The target is the bacterial iron-sulfur cluster assembly protein CyaY.

Target sequence: MNSHALDDSRYHTLADATFARIEQRLDDADLDFEVSGGVLTIEMDDGSKIILNRQPPVHEIWLAAKSGGFHFAWDGERWFSKRESASLDELLHRCIRLQGGPELGAP

Starting binder: SIEEQIEQLEEQIEQIKQLPKIAREALDEGDLELFENLVEQLAEQIPILGERADDVVANFRRERRQ

Predicted complex (target, then binder):
């Protein structure tokens, strides 16, 4: 109970680390991406896109892809979507694969 | 602090400025599903931005009374 909710500082630390790790995974998989205005846009070979962005006011990370829009909250161990019963890493990988992208290396 | 809250507003406004641009690109490429999902997420962000702006005003008014 006492440390369930993130404070703003912890949120930013966790989110920054998460985005940096994801960017490295994209680089390792030879996927193009750009960051503009705090929005990470992944460019698939077929021209389709997948978008990640931070949502500090609600302490979440949001993902938008062809298959849907998803919200993730920190559950103490990972960014997790209760609606999808899946982590950010799992859903991002699934979205990339559905849009013709490569296997990503282990997180 | 009010300064941190203003910085958060600025960051969120920058994201909001990027999302319609990306949604237009999705529409131009015929990805109607991504377009819809992005516009829906934009619509979800508007109330959140409004709540943050309200909080900044409320905090400023509280500090002026001190």

All structures and outcomes here were computed, and none was confirmed by experiment.

## Variant 1

Gln18→Met and Glu25→Arg in the binder's first helix, with Asn37→His and Gln45→Arg in its second, ranked far below the starting design, which remained the parent. No reliable binding arrangement emerged. Glu25 had formed a salt bridge with target Lys49, so arginine may have replaced attraction with repulsion.

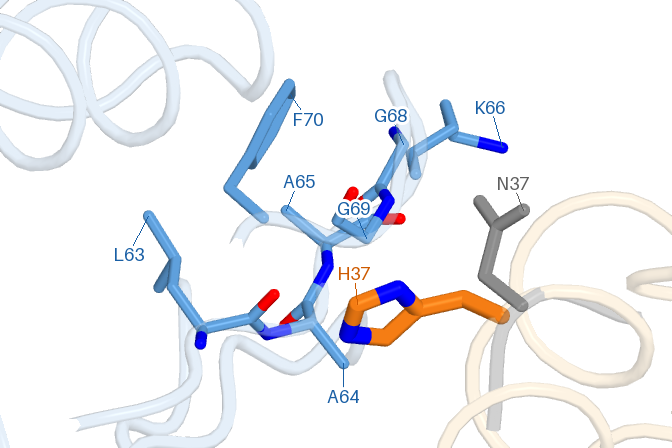
Asn37→His overlaid on the parent's pose near target Ala65, Lys66 and Gly68, with the old side chain gray, the new one orange and target residues blue. Dashes in these pictures mark polar contacts in a single prediction; some don't hold up in repeat predictions, and the text doesn't count them.

## Variant 2

With Gln15→Phe, Glu29→Leu and Gln45→Glu, predicted affinity was far lower. The model could not place this binder confidently. Phenylalanine could not reproduce Gln15's hydrogen bond to the backbone of target Arg54, nor leucine Glu29's salt bridge to target Lys49.

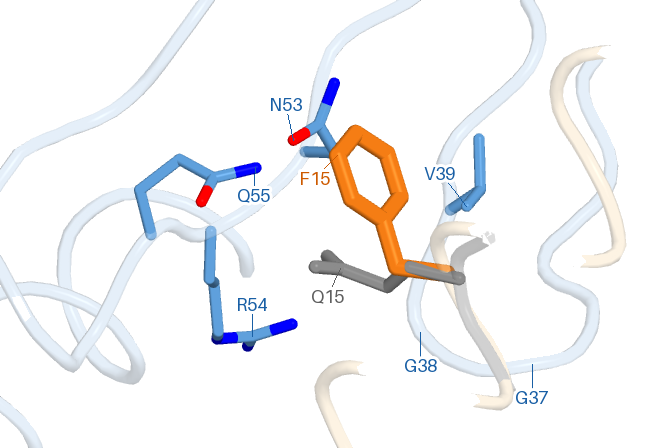
Gln15→Phe overlaid on the parent's pose near target Val39, Asn53 and Arg54.

## Variant 3

Four second-helix changes, Glu33→Asn, Leu34→Ala, Gln45→Met and Ile48→Lys, ranked much worse. The pose was uncertain. Leu34 had rested against target Lys49, Ile51, Ala64 and Ala65, a surface alanine was probably too short to cover. Asparagine also removed the charge that paired with target Lys66.

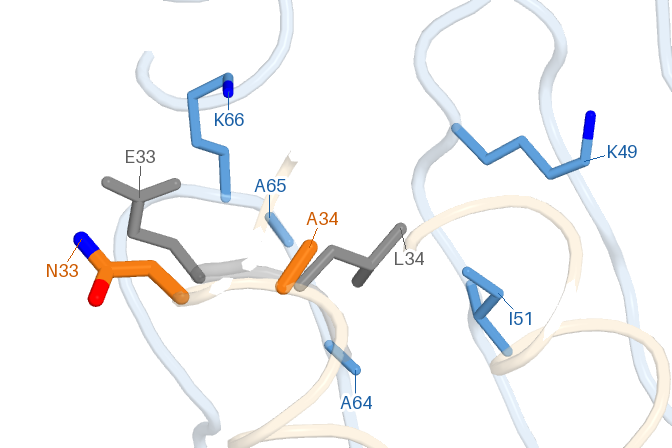
Leu34→Ala and Glu33→Asn overlaid on the parent's pose near target Ile51, Ala64 and Lys66.

## Variant 4

Glu14→Arg, Gln15→Ile, Asn37→His and Gln41→Phe ranked higher, and this variant became the parent. Gln41 had touched target Trp62 and hydrogen-bonded to the Leu63 backbone. Phe41 instead spread across target Trp62, Leu63, Ala64, Gly69 and His71, plausibly because a flat ring suited this patch of aromatic and small residues.

Ile15 traded a hydrogen bond for packing against target Arg54 and Pro56. His37 bonded to the backbone of target Lys66 and Gly68, while Arg14 only grazed target Gly37. Binder Glu11 gained a hydrogen bond to target His12, although binder Glu33 lost its salt bridge. No single change could be credited.

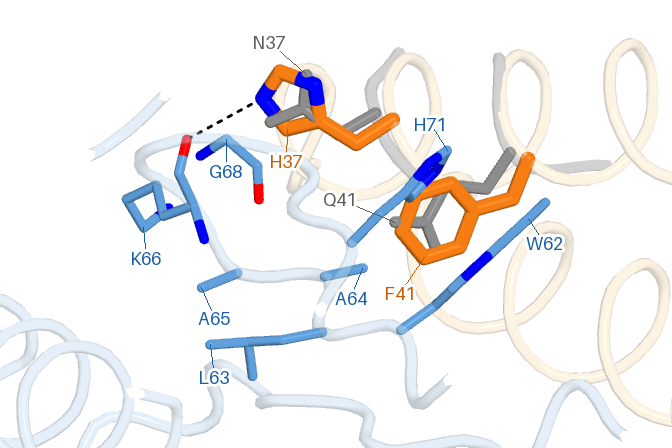
Gln41→Phe and Asn37→His near target Trp62, Lys66, Gly68 and His71.

## Variant 5

The combination Asp31→Asn, Leu34→Val, His37→Tyr and Glu44→Gln ranked far lower. No dependable pose remained. Asp31, in the loop between the binder's helices, had formed a salt bridge with target Lys66, and Glu44 a hydrogen bond with target His71. The amides kept similar shapes but dropped the charges, which may have mattered.

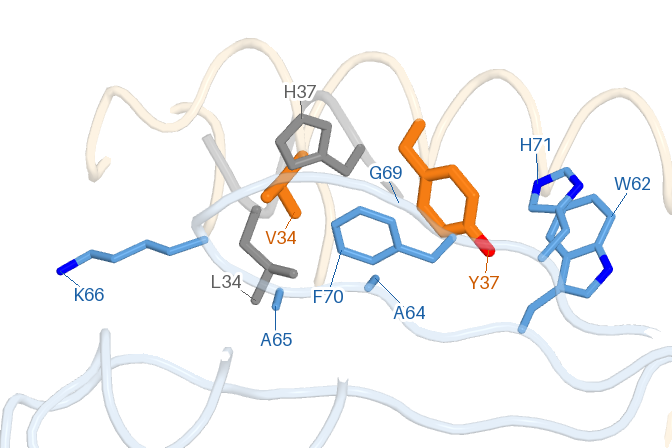
His37→Tyr and Leu34→Val near target Ala64, Ala65 and Lys66.

## Variant 6

Predicted affinity was much lower after Glu29→Asp, Leu38→Asn, Phe41→Arg and Glu44→Met. The binder's placement was unresolved. Leu38 and Phe41 had covered target Ile51 and Trp62 respectively, and polar replacements probably matched those hydrophobic side chains poorly.

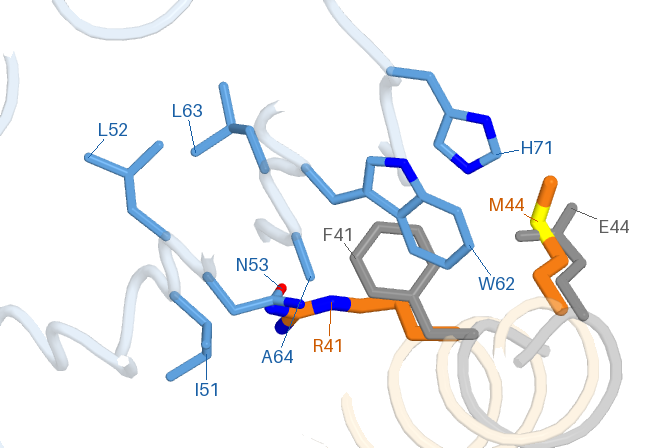
Phe41→Arg and Glu44→Met overlaid on the parent's pose near target Trp62 and His71.

## Variant 7

Glu11→His, Glu25→Ala, Glu33→Ala and Gln45→Phe ranked worse than the parent. His11 only brushed target His12, where glutamate had made a hydrogen bond. Phe45 still touched target Gln55 but lost glutamine's hydrogen bond to it and the packing on target Trp62. The alanines kept similar contacts, though binder Asp31 lost its salt bridge. These polar losses may have contributed.

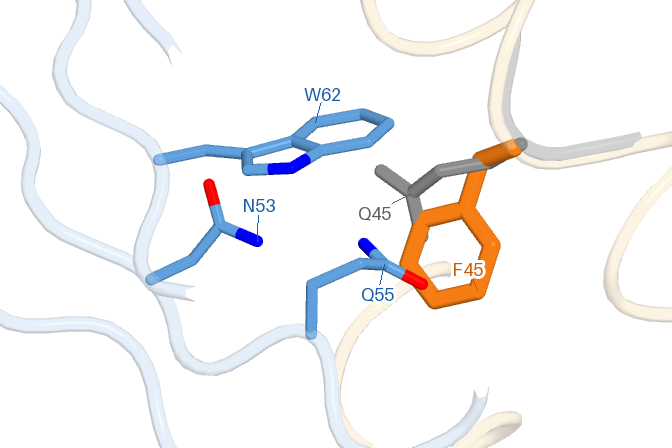
Gln45→Phe near target Asn53, Gln55 and Trp62.

## Variant 8

Glu3→Pro, Ile22→Leu, Gln45→Met and Arg64→Tyr ranked better and were carried forward. Met45 gave up the hydrogen bond to target Gln55 but packed against both Gln55 and Trp62, perhaps because its flexible, nonpolar chain could follow the indole ring. Leu22 kept the contact with target Ile51, and binder positions 3 and 64 stayed off the interface. Binder Gln18 gained hydrogen bonds to the backbone of target Ser36 and Gly37, and binder Glu33 recovered its salt bridge, so the benefit may have been partly indirect.

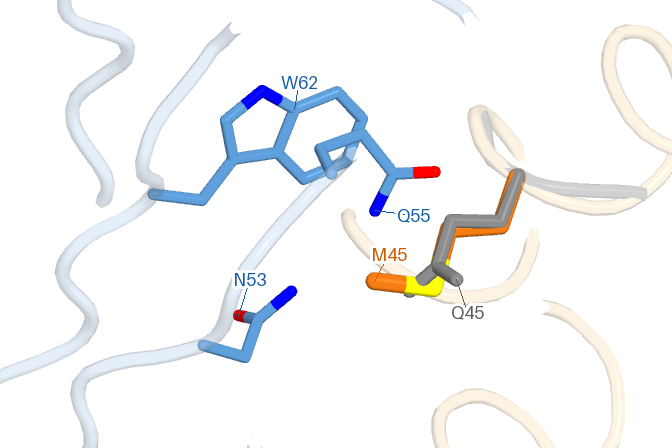
Gln45→Met near target Asn53, Gln55 and Trp62.

## Variant 9

A variant with Ile15→Ser, Asp31→Arg, Leu38→Ile and Phe41→Val ranked far worse. It found no convincing pose. Serine and valine offered less surface where the parent had covered target Pro56 and Trp62, and Arg31 put a positive charge where aspartate had paired with target Lys66.

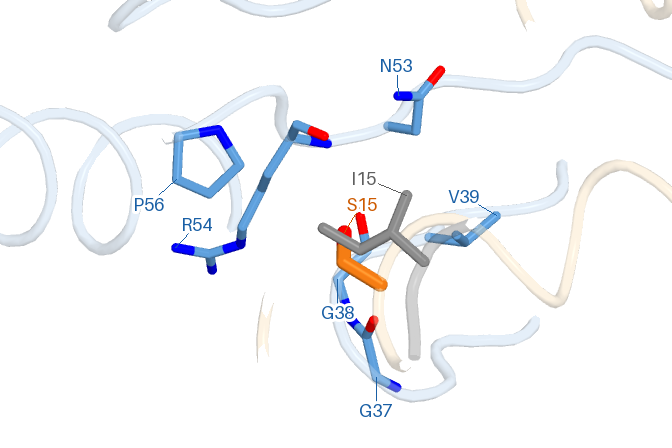
Ile15→Ser overlaid on the parent's pose near target Asn53, Arg54 and Pro56.

## Variant 10

Glu29→Tyr, Asp31→Gln, Leu38→Trp and Glu44→Ser gave a far lower predicted affinity. The new contacts could not be trusted. Tryptophan may have fitted poorly where Leu38 had met target Ile51 and Ala64, but three acidic side chains also disappeared at once.

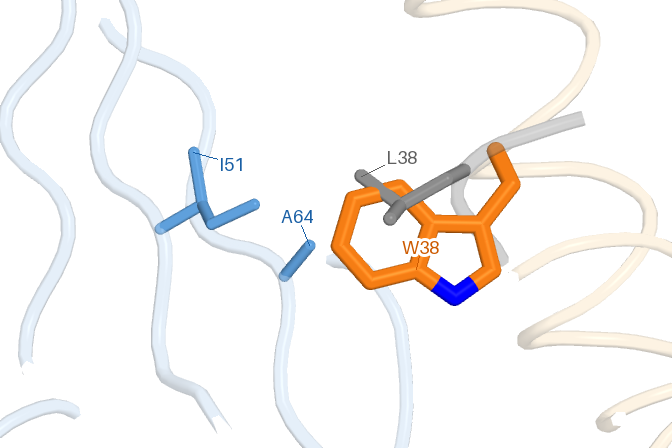
Leu38→Trp near target Ile51 and Ala64.

## Variant 11

Gln18→Ser, Glu25→Gln and Met45→Gln ranked much lower. Ser18 still touched target Val39 but lost glutamine's hydrogen bonds to target Ser36 and Gly37, presumably for lack of reach. Gln25 lost the salt bridge to target Lys49, although binder Glu29 picked one up. Gln45 packed on the same residues as methionine, and binder His37 lost its bond to the target Lys66 backbone.

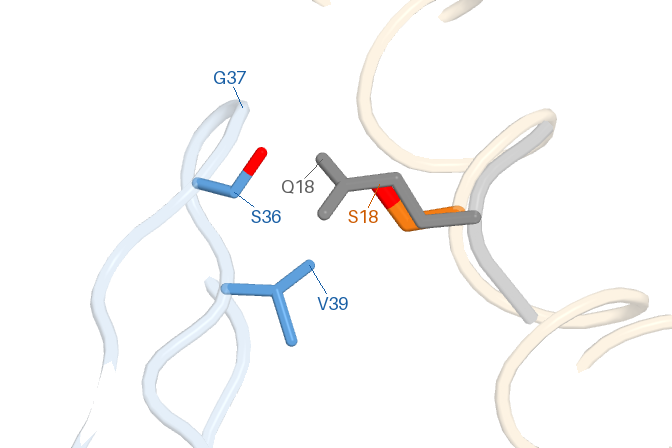
Gln18→Ser near target Ser36, Gly37 and Val39.

## Variant 12

With Arg14→Thr, Ile15→Trp, Asp31→Tyr and Leu38→Ile, the binder ranked far below the parent. Its position was unclear. Tryptophan may have fitted poorly into Ile15's place against target Gly38, Asn53, Arg54 and Pro56, and tyrosine could not supply Asp31's salt bridge.

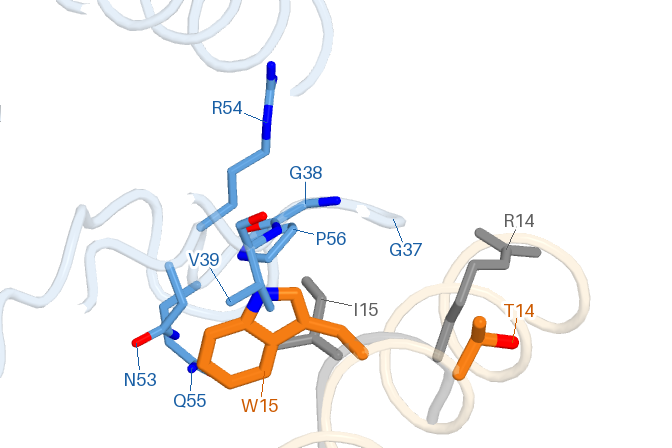
Ile15→Trp and Arg14→Thr overlaid on the parent's pose near target Gly37, Arg54 and Pro56.

## Variant 13

Ile15→Leu, Gln18→Tyr, Phe41→Trp and Met45→Phe ranked much worse. No credible complex was predicted. Binder positions 41 and 45, one helical turn apart, had both touched target Trp62, so enlarging them together may have crowded it.

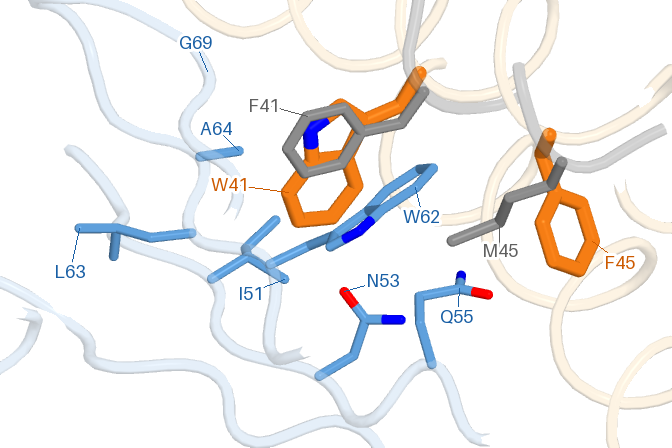
Phe41→Trp and Met45→Phe near target Gln55, Trp62 and Ala64.

## Variant 14

Predicted affinity was higher with Gln8→Gly, Pro20→Ala and Pro47→Gly, and this variant became the parent. None of the new residues touched the target steadily, and Gly8 gave up a hydrogen bond to target Asp8, so their contacts did not explain the gain. Proline distorts helices, and removing one from each may have let the binder settle differently. Binder Gln12 gained a hydrogen bond to target Gln55 and binder Leu19 packed on target Val39 and Asn53, while binder Gln18 left target Ser36.

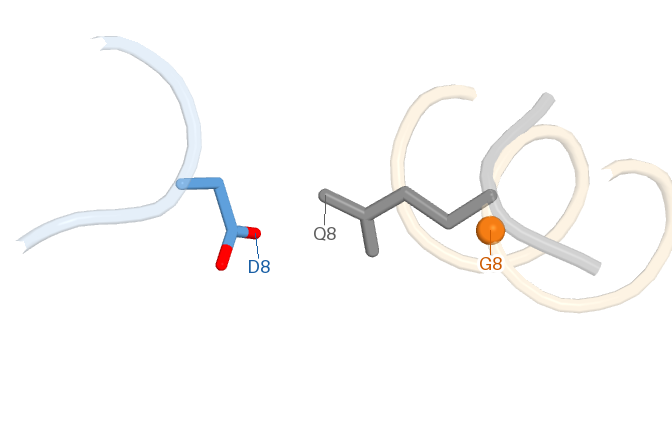
Gln8→Gly near target Asp8.

## Variant 15

Glu25→Gln, Asp31→Asn, Leu38→Phe and Phe41→Leu ranked far lower. The predicted arrangement was unreliable. The amides removed charges that had paired with target Lys49 and Lys66, while the other changes reshaped the packing around target Ile51, Trp62 and Ala64.

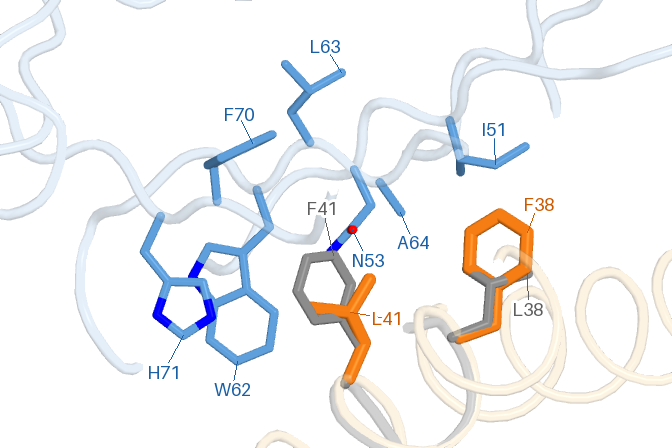
Phe41→Leu and Leu38→Phe overlaid on the parent's pose near target Ile51, Trp62 and Ala64.

## Variant 16

The set Glu33→Tyr, Phe41→Leu and Ile48→Glu ranked lower. Leu41 kept target Trp62, Ala64 and Gly69 but no longer reached Leu63 or His71. Glu48 kept target Pro57 but lost Val58 and Trp62, while Tyr33 still lay against target Lys66. Reduced hydrophobic coverage was a likely cause. Because a pose survived here, Leu41 alone probably did not explain the previous variant's collapse.

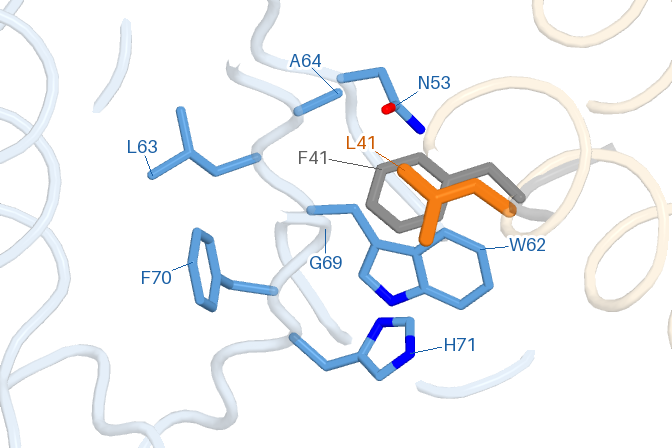
Phe41→Leu near target Trp62, Leu63, Ala64 and His71.

## What the predictions favored

Variant 14 was the best overall. It combined its own changes with those of variants 4 and 8, ranked far above the start and had a confidently predicted interface.

Final binder: SIPEQIEGLEEQIRIIKQLAKLAREALDEGDLELFEHLVEFLAEMIGILGERADDVVANFRREYRQ

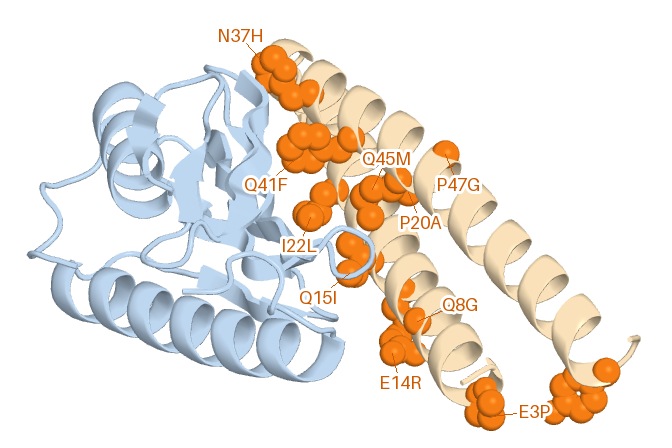
The final complex, with the target pale blue, the binder pale orange and side chains that differ from the start as orange spheres.

Changes always came in groups, so preferences at individual positions remained inferences. The predictions favored a hydrophobic center, with binder Phe41 spread over target Trp62 and its neighbors, flanked by flexible Met45 and branched Ile48. Binder leucines 22, 34 and 38 covered the patch around target Ile51 and Ala64, Leu19 met target Val39, and Ile15 met target Pro56.

Around that center, they favored acidic binder residues: Glu25 and Glu29 for target Lys49, Asp31 for target Lys66, and Glu11 and Glu44 for target His12 and His71. Binder His37 supplied hydrogen bonds to exposed target backbone, and helices without central prolines may have helped.

The predictions argued against removing or reversing those charges, putting polar residues at binder positions 38, 41 or 48, shrinking Leu34 or Phe41, and introducing tryptophan at 15, 38 or 41.